# Reviewing a minibinder for a RelE/RelB antitoxin

This site asks a binder to cover exposed hydrophobic side chains while accommodating the many acidic groups around them, across strands, helices and loops. The target is the antitoxin of a RelE/RelB toxin-antitoxin system from Thermoactinomycetaceae. All structures and binding effects here are computed, not measured.

Target sequence: MLMQPALSTDVRKNWSEFFDMVVRGKPQAVQRNRDLAMFIALPHMREILKRYRFTLEIIQEDDGSFTGELQEVDLMWNTDSIDQLKKILAQDLMEYARNYMEEFNLHFHSPNRRDHFPYVLHVLIHDNLVDIVKLIDGDLERT

Starting 69-residue minibinder: MSEEEIAYRIFEMLDDLYDKLMDILKEEAKKDGDPSEKQELRKLMVAVNRIYRAVEEMFLEFIKELRRQ

Folding the sequences together gives this model.
């Protein structure tokens, strides 16, 4: 590993100094036996995750309803209210992200869901629905 | 194989089946056809997507119950 890890025993012994170095300095690797983990400050994680956004595609149907899809995580909805569509999909997205992390091994080790992880993590570092709606880009497409 | 391992394998198979079904539906929706037929295909895609999400949630509850035992 090109990054030199700190030993876990040293981190435990000097926890406050290590935490301060992560938050005010730079990401750090920690090694315990053969296992490696990383500590990354939230602002640095936001920089890594900022490109993982959602593309909302909306199609107006002949019956006047709207079909929406978040392609990155495969969520779909149909409703008569375009104003509610983005909010509904954002609510579904929040629930999916919580479920993903609650059963992480199931989702991350599924070949069709592994690529969802950075999107899921980006959702989970936010605080509320309003923030999640801001991660969703897209307007009505003309049919 | 443990019950949890069997459940994970079943989940992966269902997930793969869902992707194949959606690929078929998306291909049909892209073909030349009248807008009304495309609308019905897209509404079917939404229904299949929502059914699969419900199956996922039921499966997550099943796995949680296995761990409590």
């Amino acid at each position: 590993m090109l990054m030199q890890p700190a030993l876990s025993t040293d981190v435990r012994k000097n926890w406050s100094e290590f935490f301060d170095m992560v938050v005010r300095g730079k990401p750090q690797a920690v090694q315990r036996n053969r296992d490696l983990a990383m500590f990354i400050a939230l602002p640095h994680m936001r920089e890594i995750l900022k490109r993982y956004r959602f593309t909302l595609e909306i199609i107006q149907e002949d019956d006047g309803s709207f079909t929406g899809e978040l392609q990155e995580v495969d969520l779909m909805w149909n409703t008569d209210s375009i104003d509610q569509l983005k909010k509904i999909l954002a609510q579904d997205l929040m629930e999916y992200a919580r479920n993903y992390m609650e059963e992480f091994n199931l989702h991350f080790h599924s070949p069709n869901r592994r690529d969802h992880f950075p999107y899921v993590l980006h959702v989970l570092i936010h605080d509320n629905l309003v923030d999640i709606v801001k991660l969703i880009d897209g307007d009505l497409e003309r049919t | 194989m443990s019950e949890e391992e069997i459940a994970y394998r079943i989940f992966e198979m269902l997930d793969d089946l869902y992707d194949k079904l959606m690929d078929i539906l998306k291909e049909e929706a892209k073909k030349d056809g009248d807008p009304s037929e495309k609308q019905e295909l897209r509404k079917l895609m939404v229904a299949v997507n929502r059914i699969y999400r419900a199956v996922e949630e039921m499966f997550l509850e099943f796995i949680k119950e296995l761990r409590r035992q």

Each round applies its swaps to the working design, the best so far, and is judged against it.

## Round 1: K43H, V46Y, N49F, R67K

On binder helix 2, Lys43 and Arg67 pair with target Asp63 and Glu103, while Val46 and Asn49 meet the target strand around Met76. With these swaps, predicted affinity falls sharply, and they are dropped. No reliable complex emerges; two aromatic rings may crowd the strand.

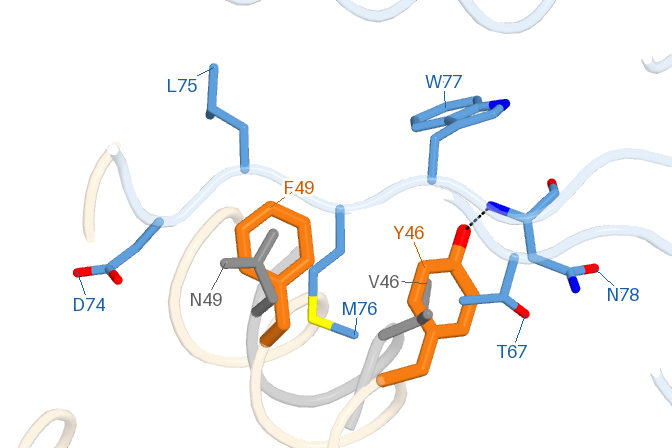
V46Y and N49F near target Met76 and Trp77, with old side chains gray, new ones orange and target residues blue. Only one of the repeated predictions is pictured each time, with dashes for its possible hydrogen bonds; the text goes by what most predictions agree on, which may be fewer bonds.

## Round 2: Q39N, R53H, L60Y, I63V

Binder Gln39 hydrogen-bonds to the target's Asp62–Asp63 loop, Arg53 touches target Leu75, and Leu60 and Ile63 flank target Glu103. The swaps neither help nor hurt predicted binding and are not kept. Tyr60 reaches target Leu106 and His107 while Val63 withdraws, so gains and losses may cancel.

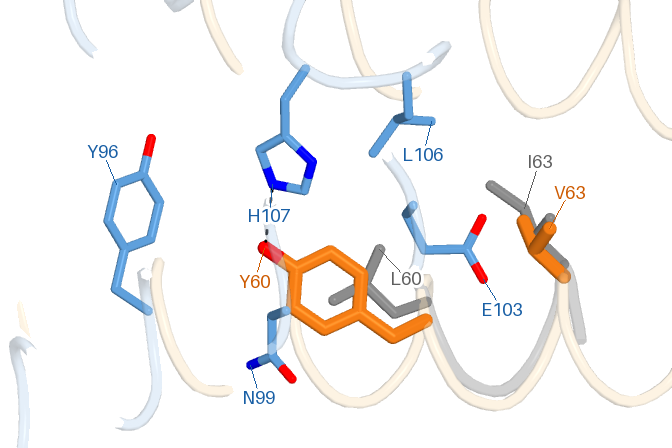
L60Y and I63V beside target Glu103, Leu106 and His107.

## Round 3: R42N, K43L, V46A

Binder Arg42 and Lys43 form salt bridges with target Glu61 and Asp63, and Val46 rests against target Met76, Trp77 and Asn78. The swaps greatly reduce modelled affinity and are discarded. Placement becomes uncertain, plausibly because charge pairing and hydrophobic cover are lost together.

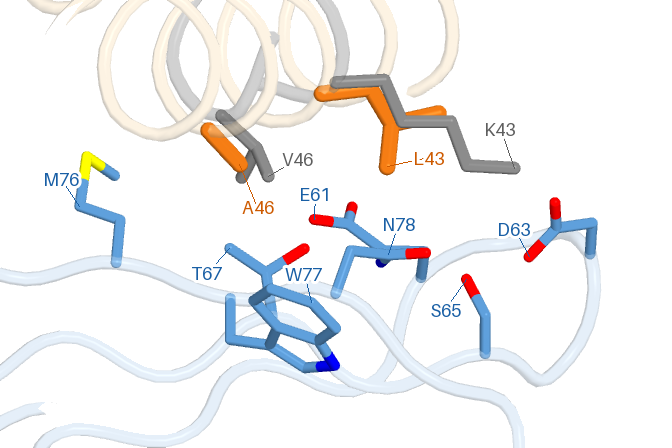
V46A and K43L near target Asp63, Met76 and Trp77.

## Round 4: D16N, Q39H, V46W, N49M

Asp16 on binder helix 1 grazes target Asn112, Gln39 holds the acidic loop, and Val46 and Asn49 line the strand. This set strongly disfavors predicted binding and is dropped. There is no dependable structure to interpret, though tryptophan may be too bulky at position 46.

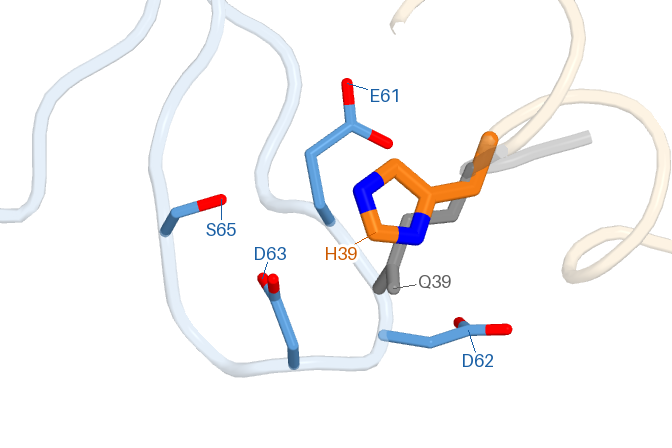
Q39H beside target Glu61, Asp62 and Asp63.

## Round 5: F11Y, E12W

On binder helix 1, Phe11 contacts target Leu106 and Arg113, while Glu12 hardly reaches target Pro111. The modelled variant is seemingly a much stronger binder and becomes the working design.

Trp12 lies against target His109, Ser110 and Pro111 and hydrogen-bonds to the Leu106 backbone, while Tyr11 retains only the Leu106 contact. An indole offers both a broad face and a hydrogen-bond donor, which probably suits this helix end, although neither swap is tested alone.

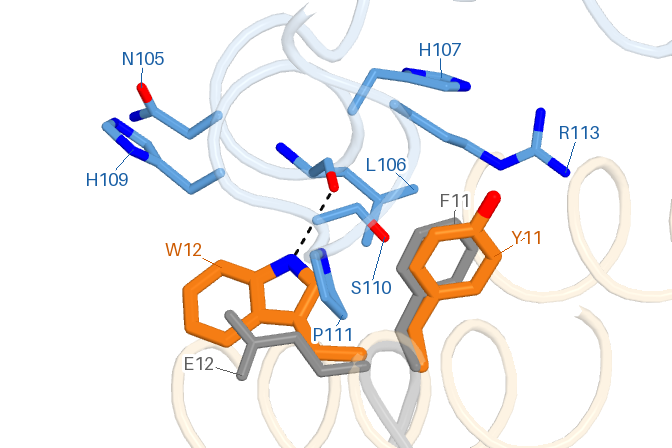
E12W and F11Y with target Leu106, His109, Pro111 and Arg113.

## Round 6: D15E, N49K, R67H

Binder Asp15 engages the target loop from Ser110 to Arg113, Asn49 bonds to the strand backbone, and Arg67 pairs with target Glu103. After the swaps, computed affinity drops steeply, so the working design stands. Glu15 and His67 keep hydrogen bonds but lack the salt bridges, and Lys49 scarcely meets the strand. Any of these losses could contribute.

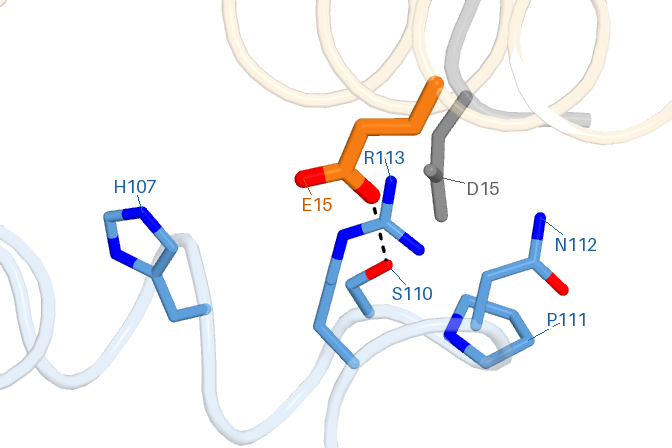
D15E near target Ser110, Asn112 and Arg113.

## Round 7: N49D, Y52L, E56Q, F59K

Beyond Asn49 on binder helix 2, Tyr52 touches target Arg113, Glu56 meets target Tyr96 and His107, and Phe59 skims target Leu106. The swaps badly hurt predicted binding and are dropped. Contacts at 52 and 56 fade, and Asp49 lacks the backbone bond to target Asp74, whose charge may repel it.

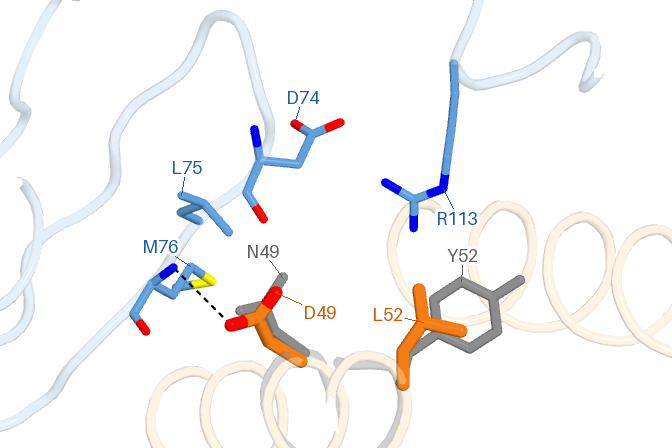
N49D and Y52L near target Asp74, Met76 and Arg113.

## Round 8: Q39R, M45Y, E57I

Binder Gln39 sits at the acidic loop, Met45 covers target Met76, and Glu57 bonds to target Asn99 close to the like-charged Glu95. The swaps are neutral for predicted affinity and are left behind. Arg39 gains salt bridges to target Asp62 and Asp63, Tyr45 keeps its partner, and Ile57 makes little contact. The contacts do not explain why better charge matching brings no gain.

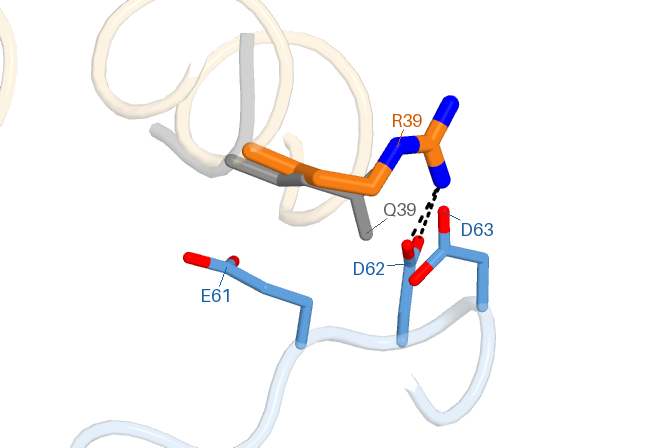
Q39R beside target Glu61, Asp62 and Asp63.

## Round 9: V46A, R53A

Binder Val46 covers the strand, and Arg53 now pairs with target Asp92 and leans on Tyr96. Shortening both strongly disfavors modelled binding, so neither swap stays. Ala46 reaches only target Trp77 and Ala53 has no lasting partner, suggesting that one or both sites need a longer side chain.

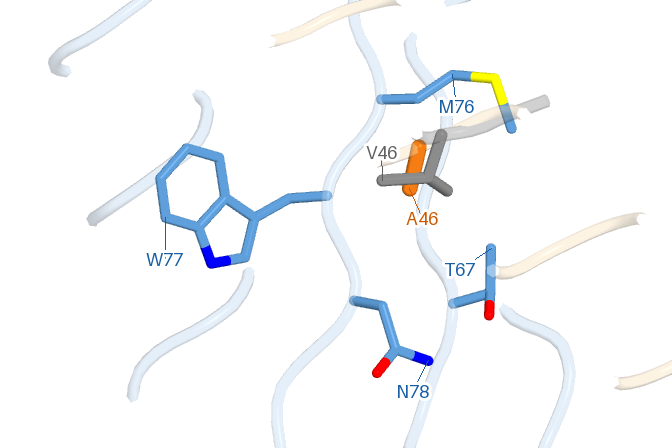
V46A facing target Met76, Trp77 and Asn78.

## Round 10: R42H, V46I

Binder Arg42, a turn from the strand-facing Val46, touches target Ile59 and pairs with Glu61. The variant is modelled as a far weaker binder and is discarded. Ile46 keeps valine's partners, but the salt bridges from binder positions 42 and 43 disappear. Lost charge pairing is a plausible cause, though isoleucine's extra bulk may also matter.

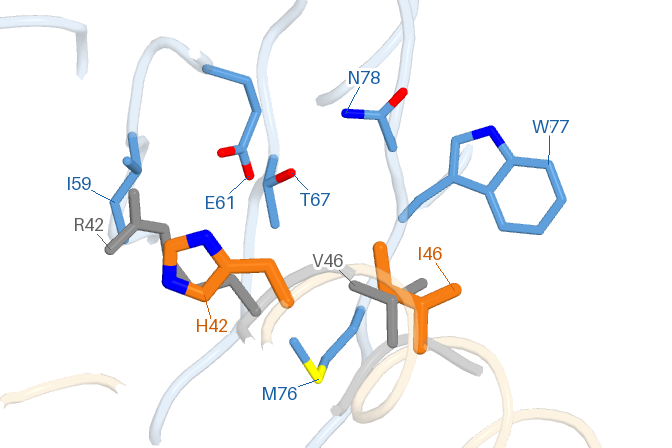
V46I and R42H near target Ile59, Glu61 and Met76.

## Round 11: Y18F, R50A, E56Q, L60F

Binder Tyr18 and Glu56 hydrogen-bond to target Asp74 and His107, while Arg50 and Leu60 touch target Trp77 and Glu103, respectively. With these swaps, expected affinity decreases greatly, and they are dropped. Phe60 extends its reach, but Phe18 and Ala50 disengage and Gln56 loses target His107. The added packing apparently cannot compensate.

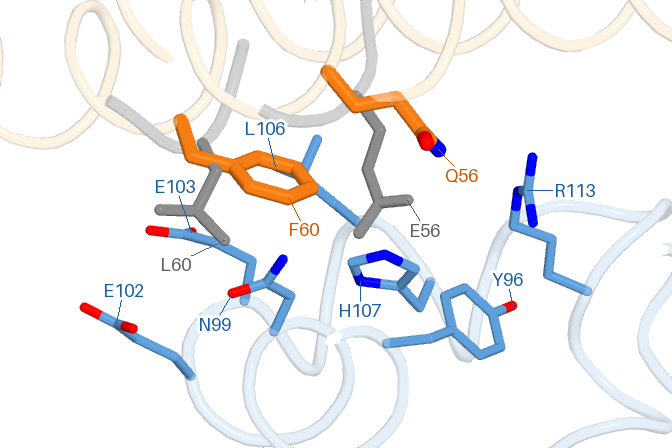
L60F and E56Q near target Tyr96, Glu103 and His107.

## Round 12: D16Q, N49I, R50A, I63V

Binder Asp16 brushes target Pro111, Asn49 and Arg50 meet the strand, and Ile63 contacts target Glu103 and Leu106. The set severely hurts computed binding and is not kept. Only Ile49 still has a steady partner, target Met76, so the cost may reflect several losses together.

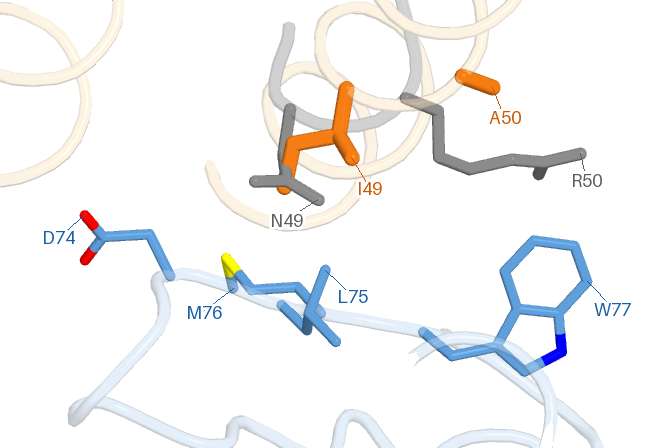
N49I and R50A along target Asp74 to Trp77.

## Round 13: E4R, D16N, P35S, I63L

Binder Glu4 has no stable partner, Asp16 and Pro35 graze separate target loops, and Ile63 meets target Glu103 and Leu106. The swaps enhance predicted affinity, and all enter the working design.

Arg4 pairs with target Glu103, Asn16 and Ser35 hydrogen-bond to target Asn112 and Asp62, and Leu63 keeps isoleucine's partners. New polar contacts at the margins probably help, but no swap can be singled out.

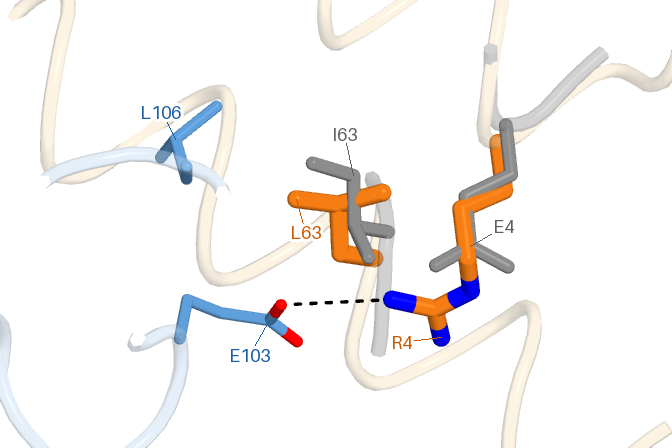
I63L and E4R beside target Glu103 and Leu106.

## Round 14: Q39S, E57R, L60V

Binder Gln39 holds the acidic loop, Glu57 sits near target Glu95, and Leu60 touches target Asn99 and Glu103. This combination favors modelled binding and is carried forward.

Arg57 forms salt bridges with target Asp92 and Glu95, Ser39 bonds to target Glu61 and the Asp62 backbone, and Val60 keeps leucine's partners. Turning repulsion into attraction may achieve more than merely removing the charge in round 8, although the accompanying swaps differ.

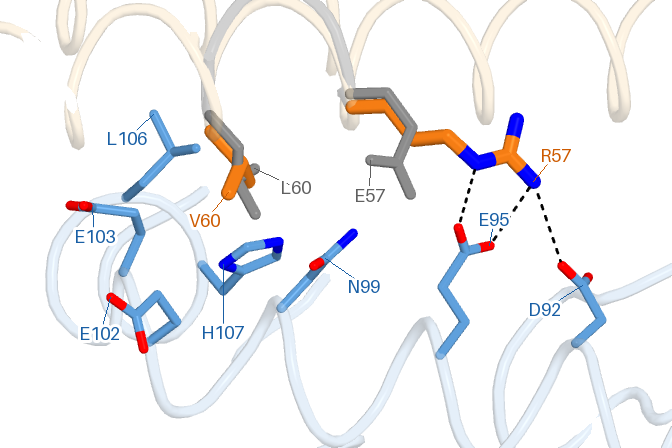
L60V and E57R near target Asp92, Glu95, Asn99 and Glu103.

## Round 15: E56Y, L63E

Binder Glu56 touches target Tyr96 and bonds to Asn99 and His107, while binder Leu63 covers target Glu103 and Leu106. The modelled variant appears to bind far more weakly and is dropped. Tyr56 keeps the hydrogen bond to His107 alone, and Glu63 leaves Leu106 while bringing negative charge beside Glu103, which is probably repulsive.

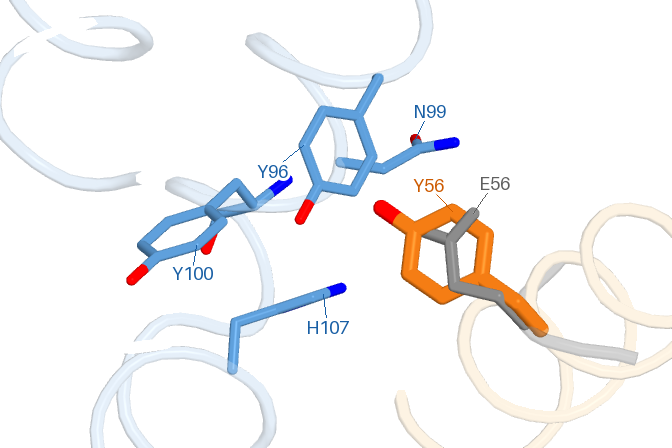
E56Y among target Tyr96, Asn99 and His107.

## Round 16: Y18H, S36A, N49V, F62I

Binder Tyr18 and Asn49 hydrogen-bond to the strand, the Ser36 backbone bonds to target Asp62, and Phe62 has no regular partner. With these swaps, predicted affinity holds, and the working design is unchanged. His18 and Ile62 make no steady contact, Ala36 keeps the backbone bond, and Val49 still touches target Leu75 and Met76. The hydrogen bonds at 18 and 49 thus seem dispensable in this setting.

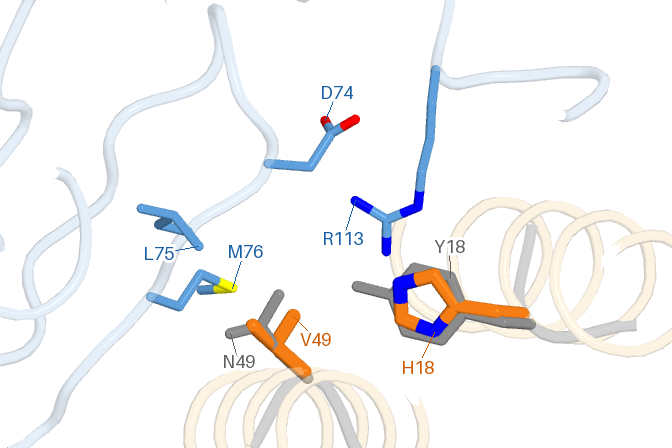
N49V and Y18H near target Asp74, Leu75 and Met76.

## The resulting design and the target's preferences

The best design combines F11Y, E12W, E4R, D16N, P35S, I63L, Q39S, E57R and L60V. It is predicted to bind far better than the start, with a confidently modelled interface, although the Arg4 salt bridge does not persist.

Final sequence: MSEREIAYRIYWMLDNLYDKLMDILKEEAKKDGDSSEKSELRKLMVAVNRIYRAVERMFVEFLKELRRQ

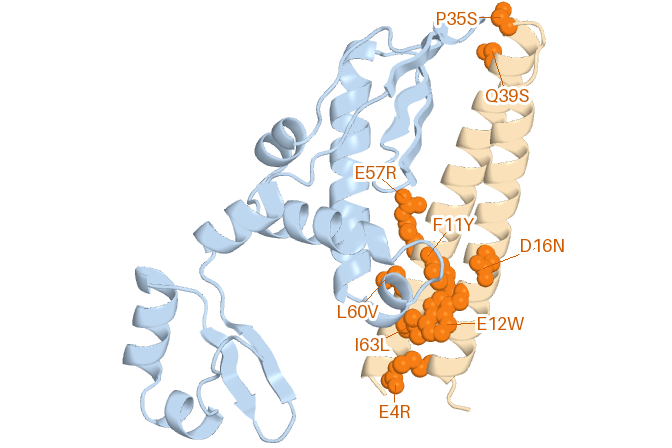
The final complex, with target pale blue, binder pale orange and changed side chains as orange spheres.

Because swaps always come in groups, preferences at single positions are inferences. On binder helix 1, the predictions favor the aromatic Tyr11 and Trp12 near target Leu106 and Pro111, with the short, acidic Asp15 facing target Arg113.

On helix 2, they favor positive side chains opposite the target's acids: Arg42 and Lys43 for Glu61 and Asp63; Arg50, Arg53 and Arg57 for the Asp92–Glu95 patch; and Arg67 for Glu102 and Glu103. They also favor compact Val46 on the strand, hydrogen-bonding Glu56 beside target His107, aliphatic residues at 60 and 63, and small polar ones at 35 and 39. Position 49 accommodates asparagine or valine.

The predictions argue against resizing Val46, replacing Glu56, stripping the central positive charges, or adding acids at binder positions 49 and 63.